How can a binder grip a surface that puts water-shy aromatic rings right beside positively charged lysines? That is the problem posed by this site on an HMA domain-containing protein from Pseudomonadota, and the binder facing it is a nanobody. Every structure and binding effect described here is computed rather than measured.

Target: MIFFIIGALPNAIAWAQESTTTVIQVDGLSCPFCTYGLEKQLKKVVGVGSVSIDMKEGKATITMQQSVDDSVLRQAVEKAGFTARNISHR

Starting nanobody: DVQLQESGGGSVQAGGSLTLSCTASGLSEGIPLMGWYRQAPGKERELIATIDSDGDADYKDSVQGRFIITRDNTGDNTKSTVTLQMNRLKPEDTAVYYCNTVDALTYTETWGQGTRVTVSS

Structure prediction before any mutation:
């Protein structure tokens, strides 16, 4: 008699994995000070976890702890002095 | 083009205070971020304080609690003044201090000419 309750809910629990990477394509990221300003404004948005900015590709990659409206992300980019061209969620 | 003019540098004894000023002019829109850097003799330039369009300041650990950056946008949107109040100065604060910003329309970084601060023991 074996019950493996392997509860294998495997947890494929995608909880941790469903969060969630958002990539913002950003015009104007031409200097380290620029990237600092963008990172600062994005980190103020409730729900944003980490921020990584690639100046060469002109993009900000953020992890999201909760869903955030694209308009809020776009506003944060605009407050930093830049323009968000595209916001992609993955 | 944005032009930056710095003032307020000079010499002071350790424990003293100085206030640096940076006036940005030629703006076409508000300034999203202004910063203060410093470069001590023989060292790389380092970012020590910033203030953003919301008025939120950040500081490098070495100046946190002693330096205060504030922003005054009382003129029209073509000028903005940022100050750096430096208190409890130490000899290791001796450096050339530079303000900088980025013009939001051109995405061009602009630097002030630099103002020298000397703190003697």
């Amino acid at each position: 008699m074996i019950f493996f309750i392997i509860g294998a809910l495997p947890n494929a629990i995608a909880w941790a994995q469903e969060s969630t990477t958002t990539v913002i394509q950003v015009d104007g990221l031409s200097c380290p000070f620029c990237t600092y300003g963008l990172e600062k404004q994005l980190k103020k948005v409730v729900g944003v976890g980490s921020v990584s900015i690639d100046m060469k590709e002109g993009k900000a990659t953020i992890t999201m702890q909760q869903s955030v409206d694209d308009s809020v992300l776009r506003q944060a980019v605009e407050k930093a002095g830049f323009t968000a061209r595209n916001i992609s969620h993955r | 083009d944005v032009q930056l003019q710095e003032s307020g540098g000079g010499s002071v004894q350790a424990g003293g205070s100085l206030t640096l000023s940076c006036t940005a002019s030629g703006l076409s829109e508000g300034i999203p971020l202004m910063g203060w850097y410093r470069q001590a003799p023989g060292k790389e330039r380092e970012l020590i304080a910033t203030i953003d369009s919301d008025g939120d300041a950040d500081y490098k650990d070495s100046v946190q609690g002693r330096f205060i950056i504030t922003r005054d946008n009382t003129g029209d949107n073509t000028k903005s003044t940022v100050t750096l109040q430096m208190n409890r100065l130490k000899p290791e604060d001796t450096a050339v201090y530079y303000c900088n910003t980025v013009d939001a329309l051109t995405y061009t970084e602009t630097w002030g000419q630099g103002t020298r601060v000397t703190v003697s023991s």

Numbering runs sequentially along each chain and follows no antibody scheme. Edits are always to the binder, whose three binding loops are called CDRs. Each trial is built on and compared with the running best, initially the starting nanobody.

## Trial 1: Asp56Glu

Asp56 in CDR2 forms a salt bridge with target Lys44 and a backbone hydrogen bond with target Lys40. Does the Asp56Glu variant retain less affinity than the running best?

Result: Yes, it is predicted to retain far less. No reliable binding pose emerges. Glutamate keeps the charge, so its extra length may be the difficulty, at least in this sequence.

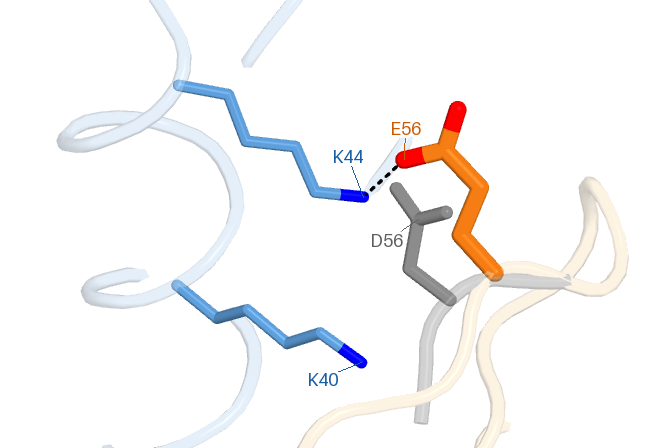
Asp56Glu beside target Lys40 and Lys44, with the old side chain gray, the new one orange and target residues blue. Dashes in these pictures mark polar contacts in a single prediction; the text goes by what most predictions agree on, which may be fewer bonds.

## Trial 2: Asp56Phe, Tyr107Phe

Asp56 pairs with target Lys44. Tyr107 in CDR3 rests against target Asp27, Gly28 and Phe82 and hydrogen-bonds to Ser30 and Thr83. Does phenylalanine at both positions make a better or a worse binder?

Result: A much worse one, by prediction, with no settled pose. Losing the salt bridge may contribute, but neither edit is isolated.

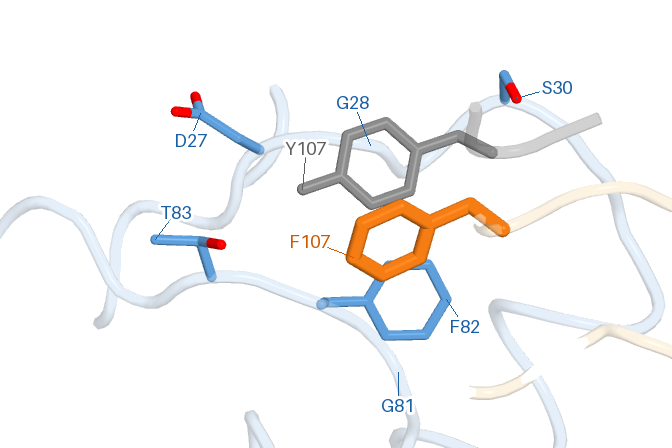
Tyr107Phe near target Asp27, Gly28, Phe82 and Thr83.

## Trial 3: Thr50Arg

Thr50 in CDR2 touches and hydrogen-bonds to target Tyr36. Should we expect Thr50Arg to boost binding?

Result: No, expect a steep decline. The binder's placement becomes uncertain. Arginine is probably too long here, and it brings positive charge toward a lysine-rich surface.

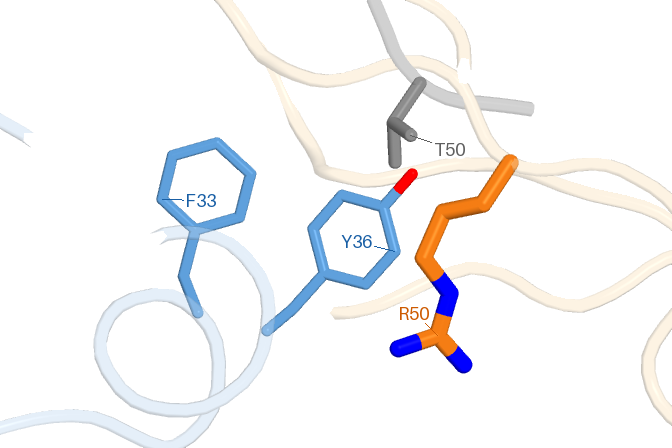
Thr50Arg beside target Phe33 and Tyr36.

## Trial 4: Pro32Gly, Asp56Thr, Tyr107Trp

Pro32 in CDR1 lies against target Ala80 and Gly81, Asp56 meets the target's lysines, and Tyr107 meets its loops. Does this variant retain less affinity?

Result: Yes, far less is predicted. There is no trustworthy pose to separate the effects of added flexibility, lost charge and a larger ring.

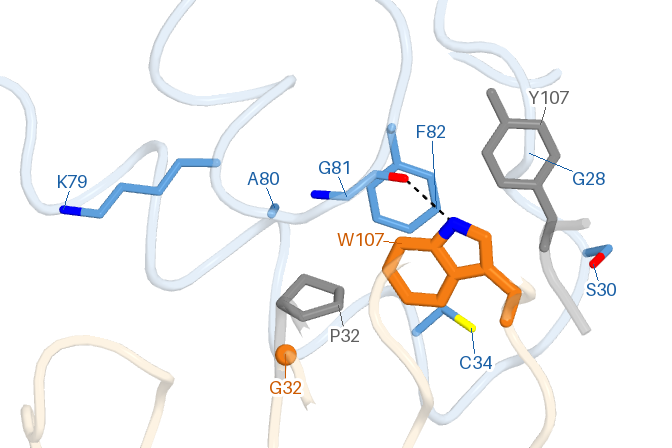
Tyr107Trp and Pro32Gly near target Gly28, Ser30, Ala80 and Gly81.

## Trial 5: Met34Phe, Tyr107Ser

Met34 in CDR1 only grazes target Phe33, while Tyr107 spans the target loops around Gly28 and Phe82. Is the edited binder better or worse?

Result: Better, as modelled, and both edits carry forward. Ser107 keeps the contact with target Gly28 and the backbone hydrogen bond to Ser30, and binder Phe34 stays marginal. The tyrosine ring looks dispensable, though the contacts do not explain the gain.

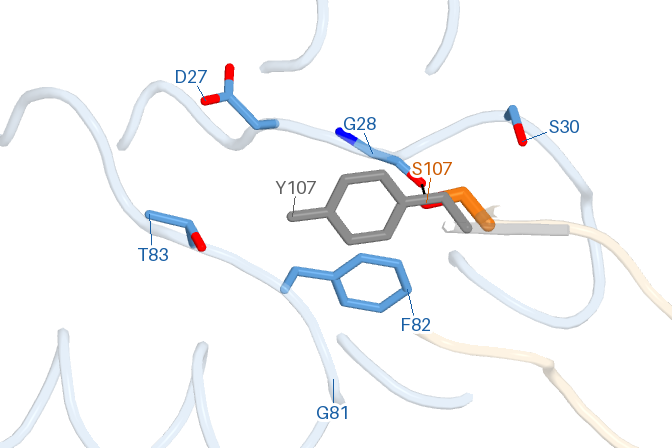
Tyr107Ser near target Gly28, Ser30 and Phe82.

## Trial 6: Thr50Ser, Asp52Leu, Ala57Val

In CDR2, Thr50 touches target Tyr36, Asp52 forms salt bridges with target Lys40 and Lys44, and Ala57 makes no lasting contact. Should we expect these edits to boost binding?

Result: No, expect a large drop. No dependable pose appears. Leucine cannot pair with lysine, which makes Asp52Leu a plausible but unproven cause.

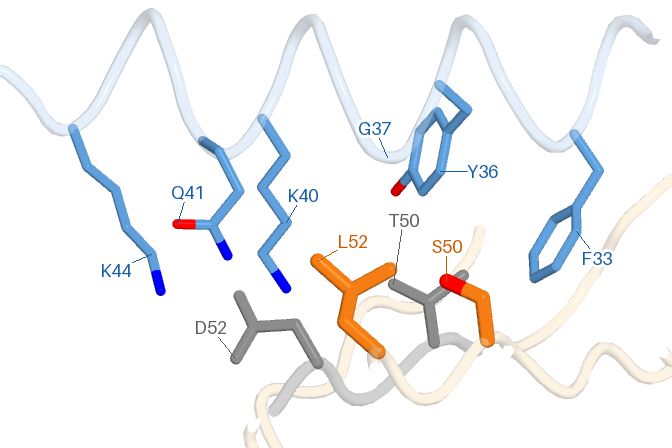
Asp52Leu and Thr50Ser near target Tyr36, Lys40 and Lys44.

## Trial 7: Phe34Val, Asp52Tyr, Asp54Glu

Binder Phe34 skims target Phe33. Asp52 pairs with target Lys40 and Lys44, and Asp54 with target Lys44 and Lys79. Does this variant hold less affinity than the running best?

Result: Yes, its computed affinity is far lower, and its pose is unresolved. Disturbing neighboring aspartates together may break up the charge network.

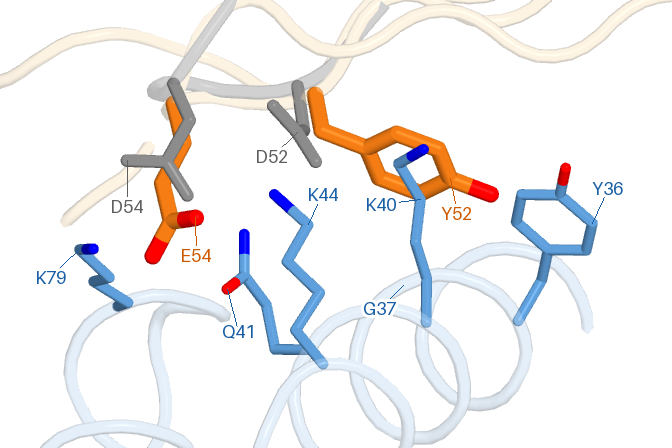
Asp52Tyr and Asp54Glu laid onto the earlier pose, near target Lys40, Lys44 and Lys79.

## Trial 8: Phe34Leu, Thr50Arg

Binder Phe34 hardly reaches target Phe33, whereas Thr50 sits against target Tyr36. Do these edits make a better or a worse binder?

Result: A far worse one is predicted, again lacking a clear pose. Thr50Arg was damaging alone, so it is the likelier cause.

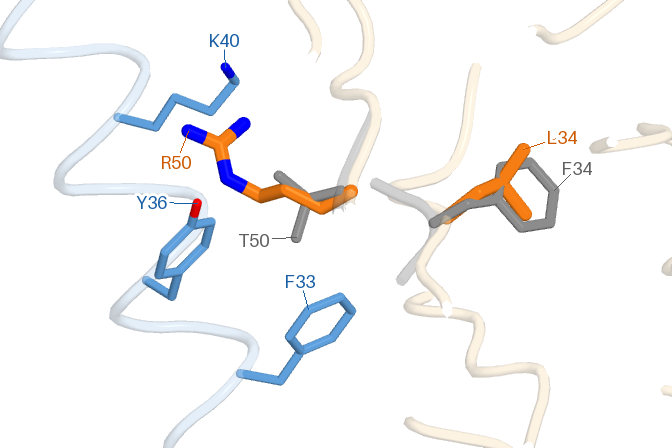
Thr50Arg and Phe34Leu laid onto the earlier pose, near target Phe33, Tyr36 and Lys40.

## Trial 9: Asp52Glu

Binder Asp52 leans on target Lys40 and pairs with both it and Lys44. Is Asp52Glu likely to boost binding?

Result: No, expect a sharp decline. The binder cannot be placed reliably even though its charge is unchanged, suggesting that these salt bridges depend on aspartate's shorter reach.

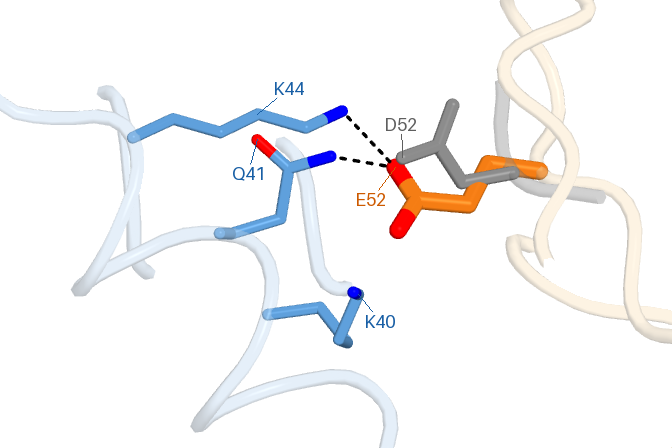
Asp52Glu beside target Lys40, Gln41 and Lys44.

## Trial 10: Gly35Trp, Asp56Tyr, Ala104Thr

Gly35 in CDR1 brushes target Phe33, Ala104 in CDR3 brushes target Gly81, and Asp56 pairs with target Lys44. Does this variant retain less affinity?

Result: Yes, much less in the prediction, which yields no firm pose. Crowding by tryptophan or the missing salt bridge could each be responsible.

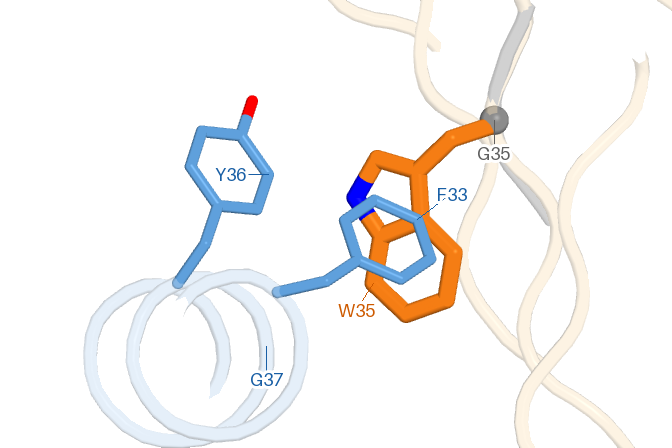
Gly35Trp laid onto the earlier pose, near target Phe33, Tyr36 and Gly37.

## Trial 11: Leu33Phe, Phe34Ala, Thr101Val

Leu33 in CDR1 lies against target Phe33 and Tyr36. Binder Phe34 and Thr101 make only glancing contact with target Phe33. Is the outcome a better or a worse binder?

Result: A better one, by prediction, and all three edits join the running best. Binder Phe33 keeps leucine's contacts and adds target Gly37, although Thr50 loses its hold on target Tyr36. A broad ring may suit the space that glycine leaves on the helix, but the credit belongs to the edits jointly.

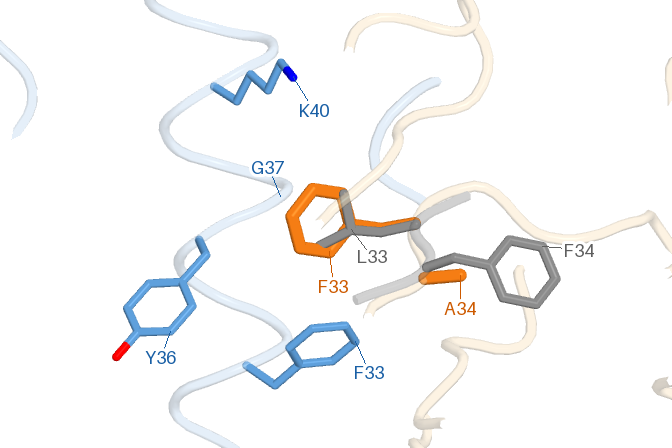
Leu33Phe and Phe34Ala near target Phe33, Tyr36 and Gly37.

## Trial 12: Gly35Ser, Ser53Asp

Binder Gly35 just reaches target Phe33, and Ser53 in CDR2 grazes target Gln41 and Lys79. Should we expect a boost from these edits?

Result: No, expect a large decline, with no convincing pose. Another acid near a lysine sounds attractive, but it may repel the adjacent aspartates, or position 35 may lack room for a side chain.

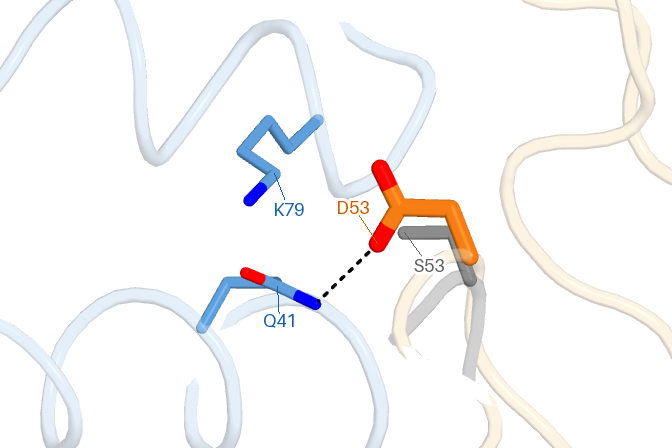
Ser53Asp near target Gln41 and Lys79.

## Trial 13: Phe33His, Asp54Tyr, Asp56Asn

Binder Phe33 covers target Phe33, Tyr36 and Gly37. Asp54 and Asp56 both pair with target Lys44, and Asp54 also with target Lys79. Does this variant keep less affinity?

Result: Yes, it is modelled to keep far less, and its placement is uncertain. Removing acids while making the ring more polar probably weakens both charge pairing and hydrophobic contact.

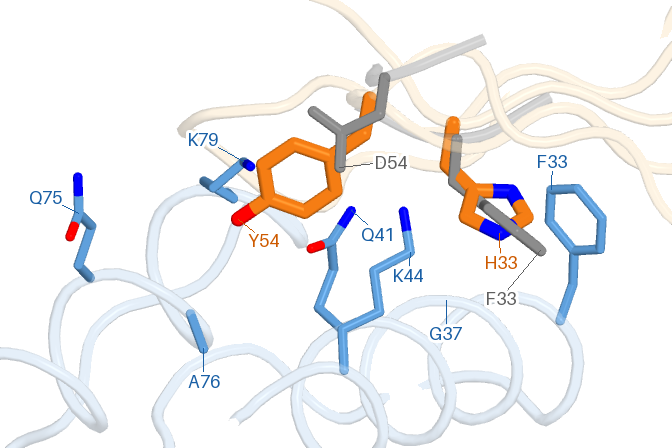
Phe33His and Asp54Tyr laid onto the earlier pose, near target Phe33, Gly37, Lys44 and Lys79.

## Trial 14: Val102Ile

Val102 in CDR3 nestles against target Phe33 and Cys34. Does Val102Ile make the binder better or worse?

Result: Better, as computed, and it becomes the running best. Ile102 preserves both contacts and also reaches target Phe82. Isoleucine keeps valine's branched shape and adds a carbon, which probably fills spare hydrophobic space.

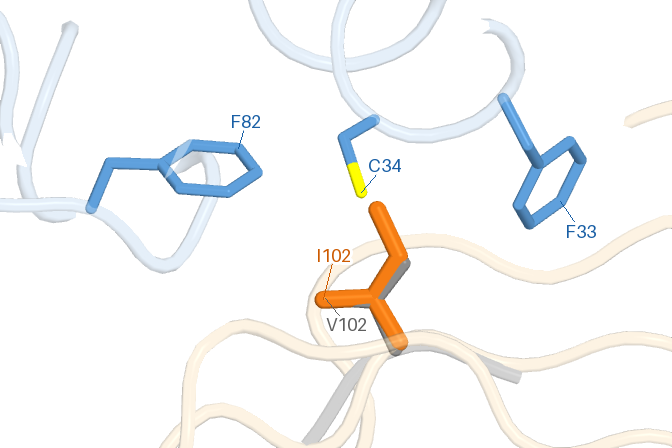
Val102Ile beside target Phe33, Cys34 and Phe82.

## Trial 15: Ile31Phe, Ala34Phe, Val101Thr

Ile31 in CDR1 has no consistent target contact, and binder Ala34 and Val101 only skim target Phe33. Should these edits boost binding?

Result: No, expect a steep fall. The edited residues remain peripheral, but contacts shift elsewhere. Target Tyr36 trades binder Leu47 for Thr50, binder Phe33 reaches target Lys40, and binder Glu109 meets target Phe33. These shifts do not readily explain the loss.

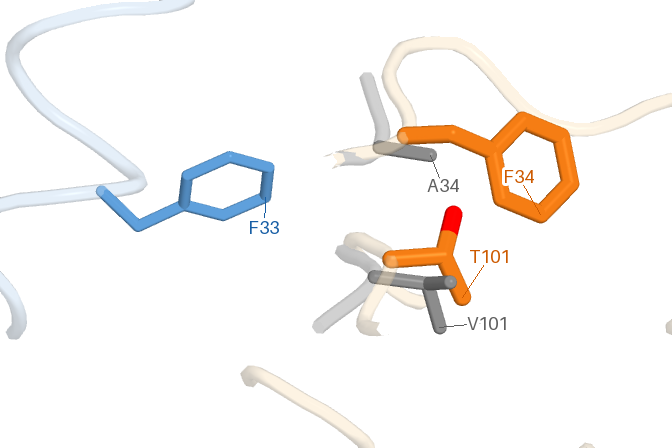
Ala34Phe and Val101Thr near target Phe33.

## Trial 16: Phe33Leu, Ala34Phe

Binder Phe33 rests on target Phe33, Tyr36 and Gly37, while Ala34 is scarcely involved. Does this variant retain less affinity?

Result: No, it is predicted to retain about the same, and the running best stands. Binder Leu33 touches target Lys40 instead of Gly37. Thr50 regains target Tyr36 and Asp52 hydrogen-bonds to target Gln41, while Ile102 loses target Cys34. The gains and losses may cancel.

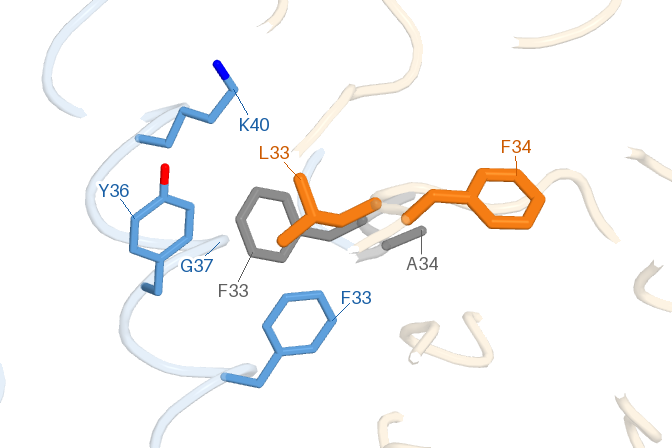
Phe33Leu and Ala34Phe near target Phe33, Tyr36, Gly37 and Lys40.

## Trial 17: Asp56Glu

Binder Asp56 still has its salt bridge to target Lys44 and backbone hydrogen bond to Lys40. Does Asp56Glu turn the running best into a better or a worse binder?

Result: Neither; predicted binding stays comparable, and the edit is not kept. Glu56 makes the same contacts. This edit was very costly in trial 1, so the changes adopted since may help the interface accommodate a longer acid.

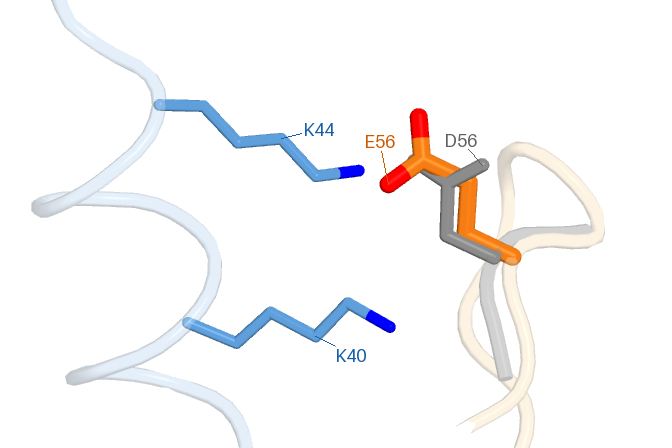
Asp56Glu beside target Lys40 and Lys44.

## Trial 18: Ala34Phe

Binder Ala34 makes only faint contact with target Phe33. Should we expect Ala34Phe alone to boost binding?

Result: No, expect a large decline. Phe34 makes no stable target contact, so the cause may lie within the nanobody. It was tolerated beside binder Leu33 in trials 5 and 16, but fares badly beside binder Phe33 here and in trial 15. Adjacent rings may distort CDR1.

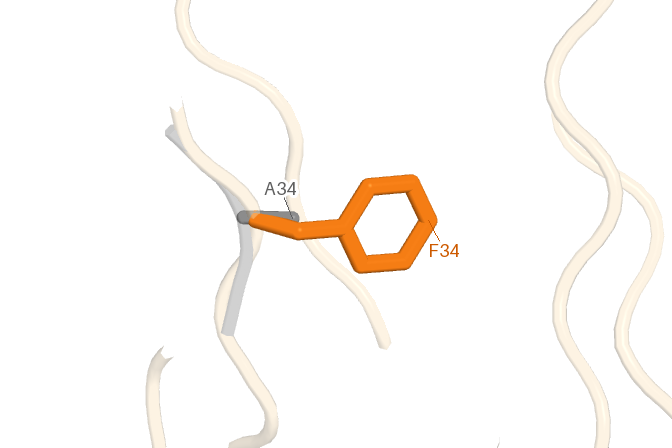
Ala34Phe with the old binder laid onto the new pose and no target residue close enough to draw.

## What this target wants

The best design overall comes from trial 14. It carries Leu33Phe, Met34Ala, Thr101Val, Val102Ile and Tyr107Ser, has a confidently modelled interface, and is predicted to bind far better than the start.

Final nanobody: DVQLQESGGGSVQAGGSLTLSCTASGLSEGIPFAGWYRQAPGKERELIATIDSDGDADYKDSVQGRFIITRDNTGDNTKSTVTLQMNRLKPEDTAVYYCNVIDALTSTETWGQGTRVTVSS

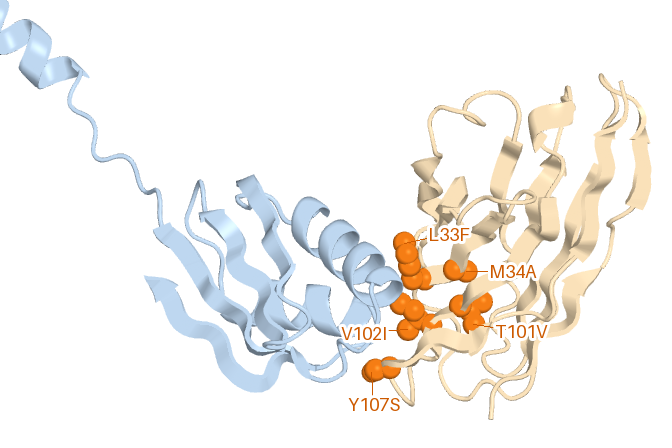
The final complex, with the target pale blue, the binder pale orange and side chains that differ from the start as orange spheres.

The predictions favor an acidic CDR2, with Asp52, Asp54, Asp56 and Asp58 facing target Lys40, Lys44 and Lys79. Position 52 appears to need aspartate specifically, while 56 accepts glutamate in the improved design.

Around target Phe33 and Tyr36, they favor close hydrophobic packing from the binder: isoleucine at 102 and phenylalanine or leucine at 33, supported by Asn100 and framework residues Tyr37 and Leu47. Along the target's loops, a small serine suffices at binder position 107, while Pro32 meets target Gly81 and Glu109 meets target Cys31.

They disfavor arginine at binder position 50 and phenylalanine at both 33 and 34. Variants that remove a CDR2 acid or enlarge Gly35 also fare poorly in the predictions, although those edits were only tried alongside others.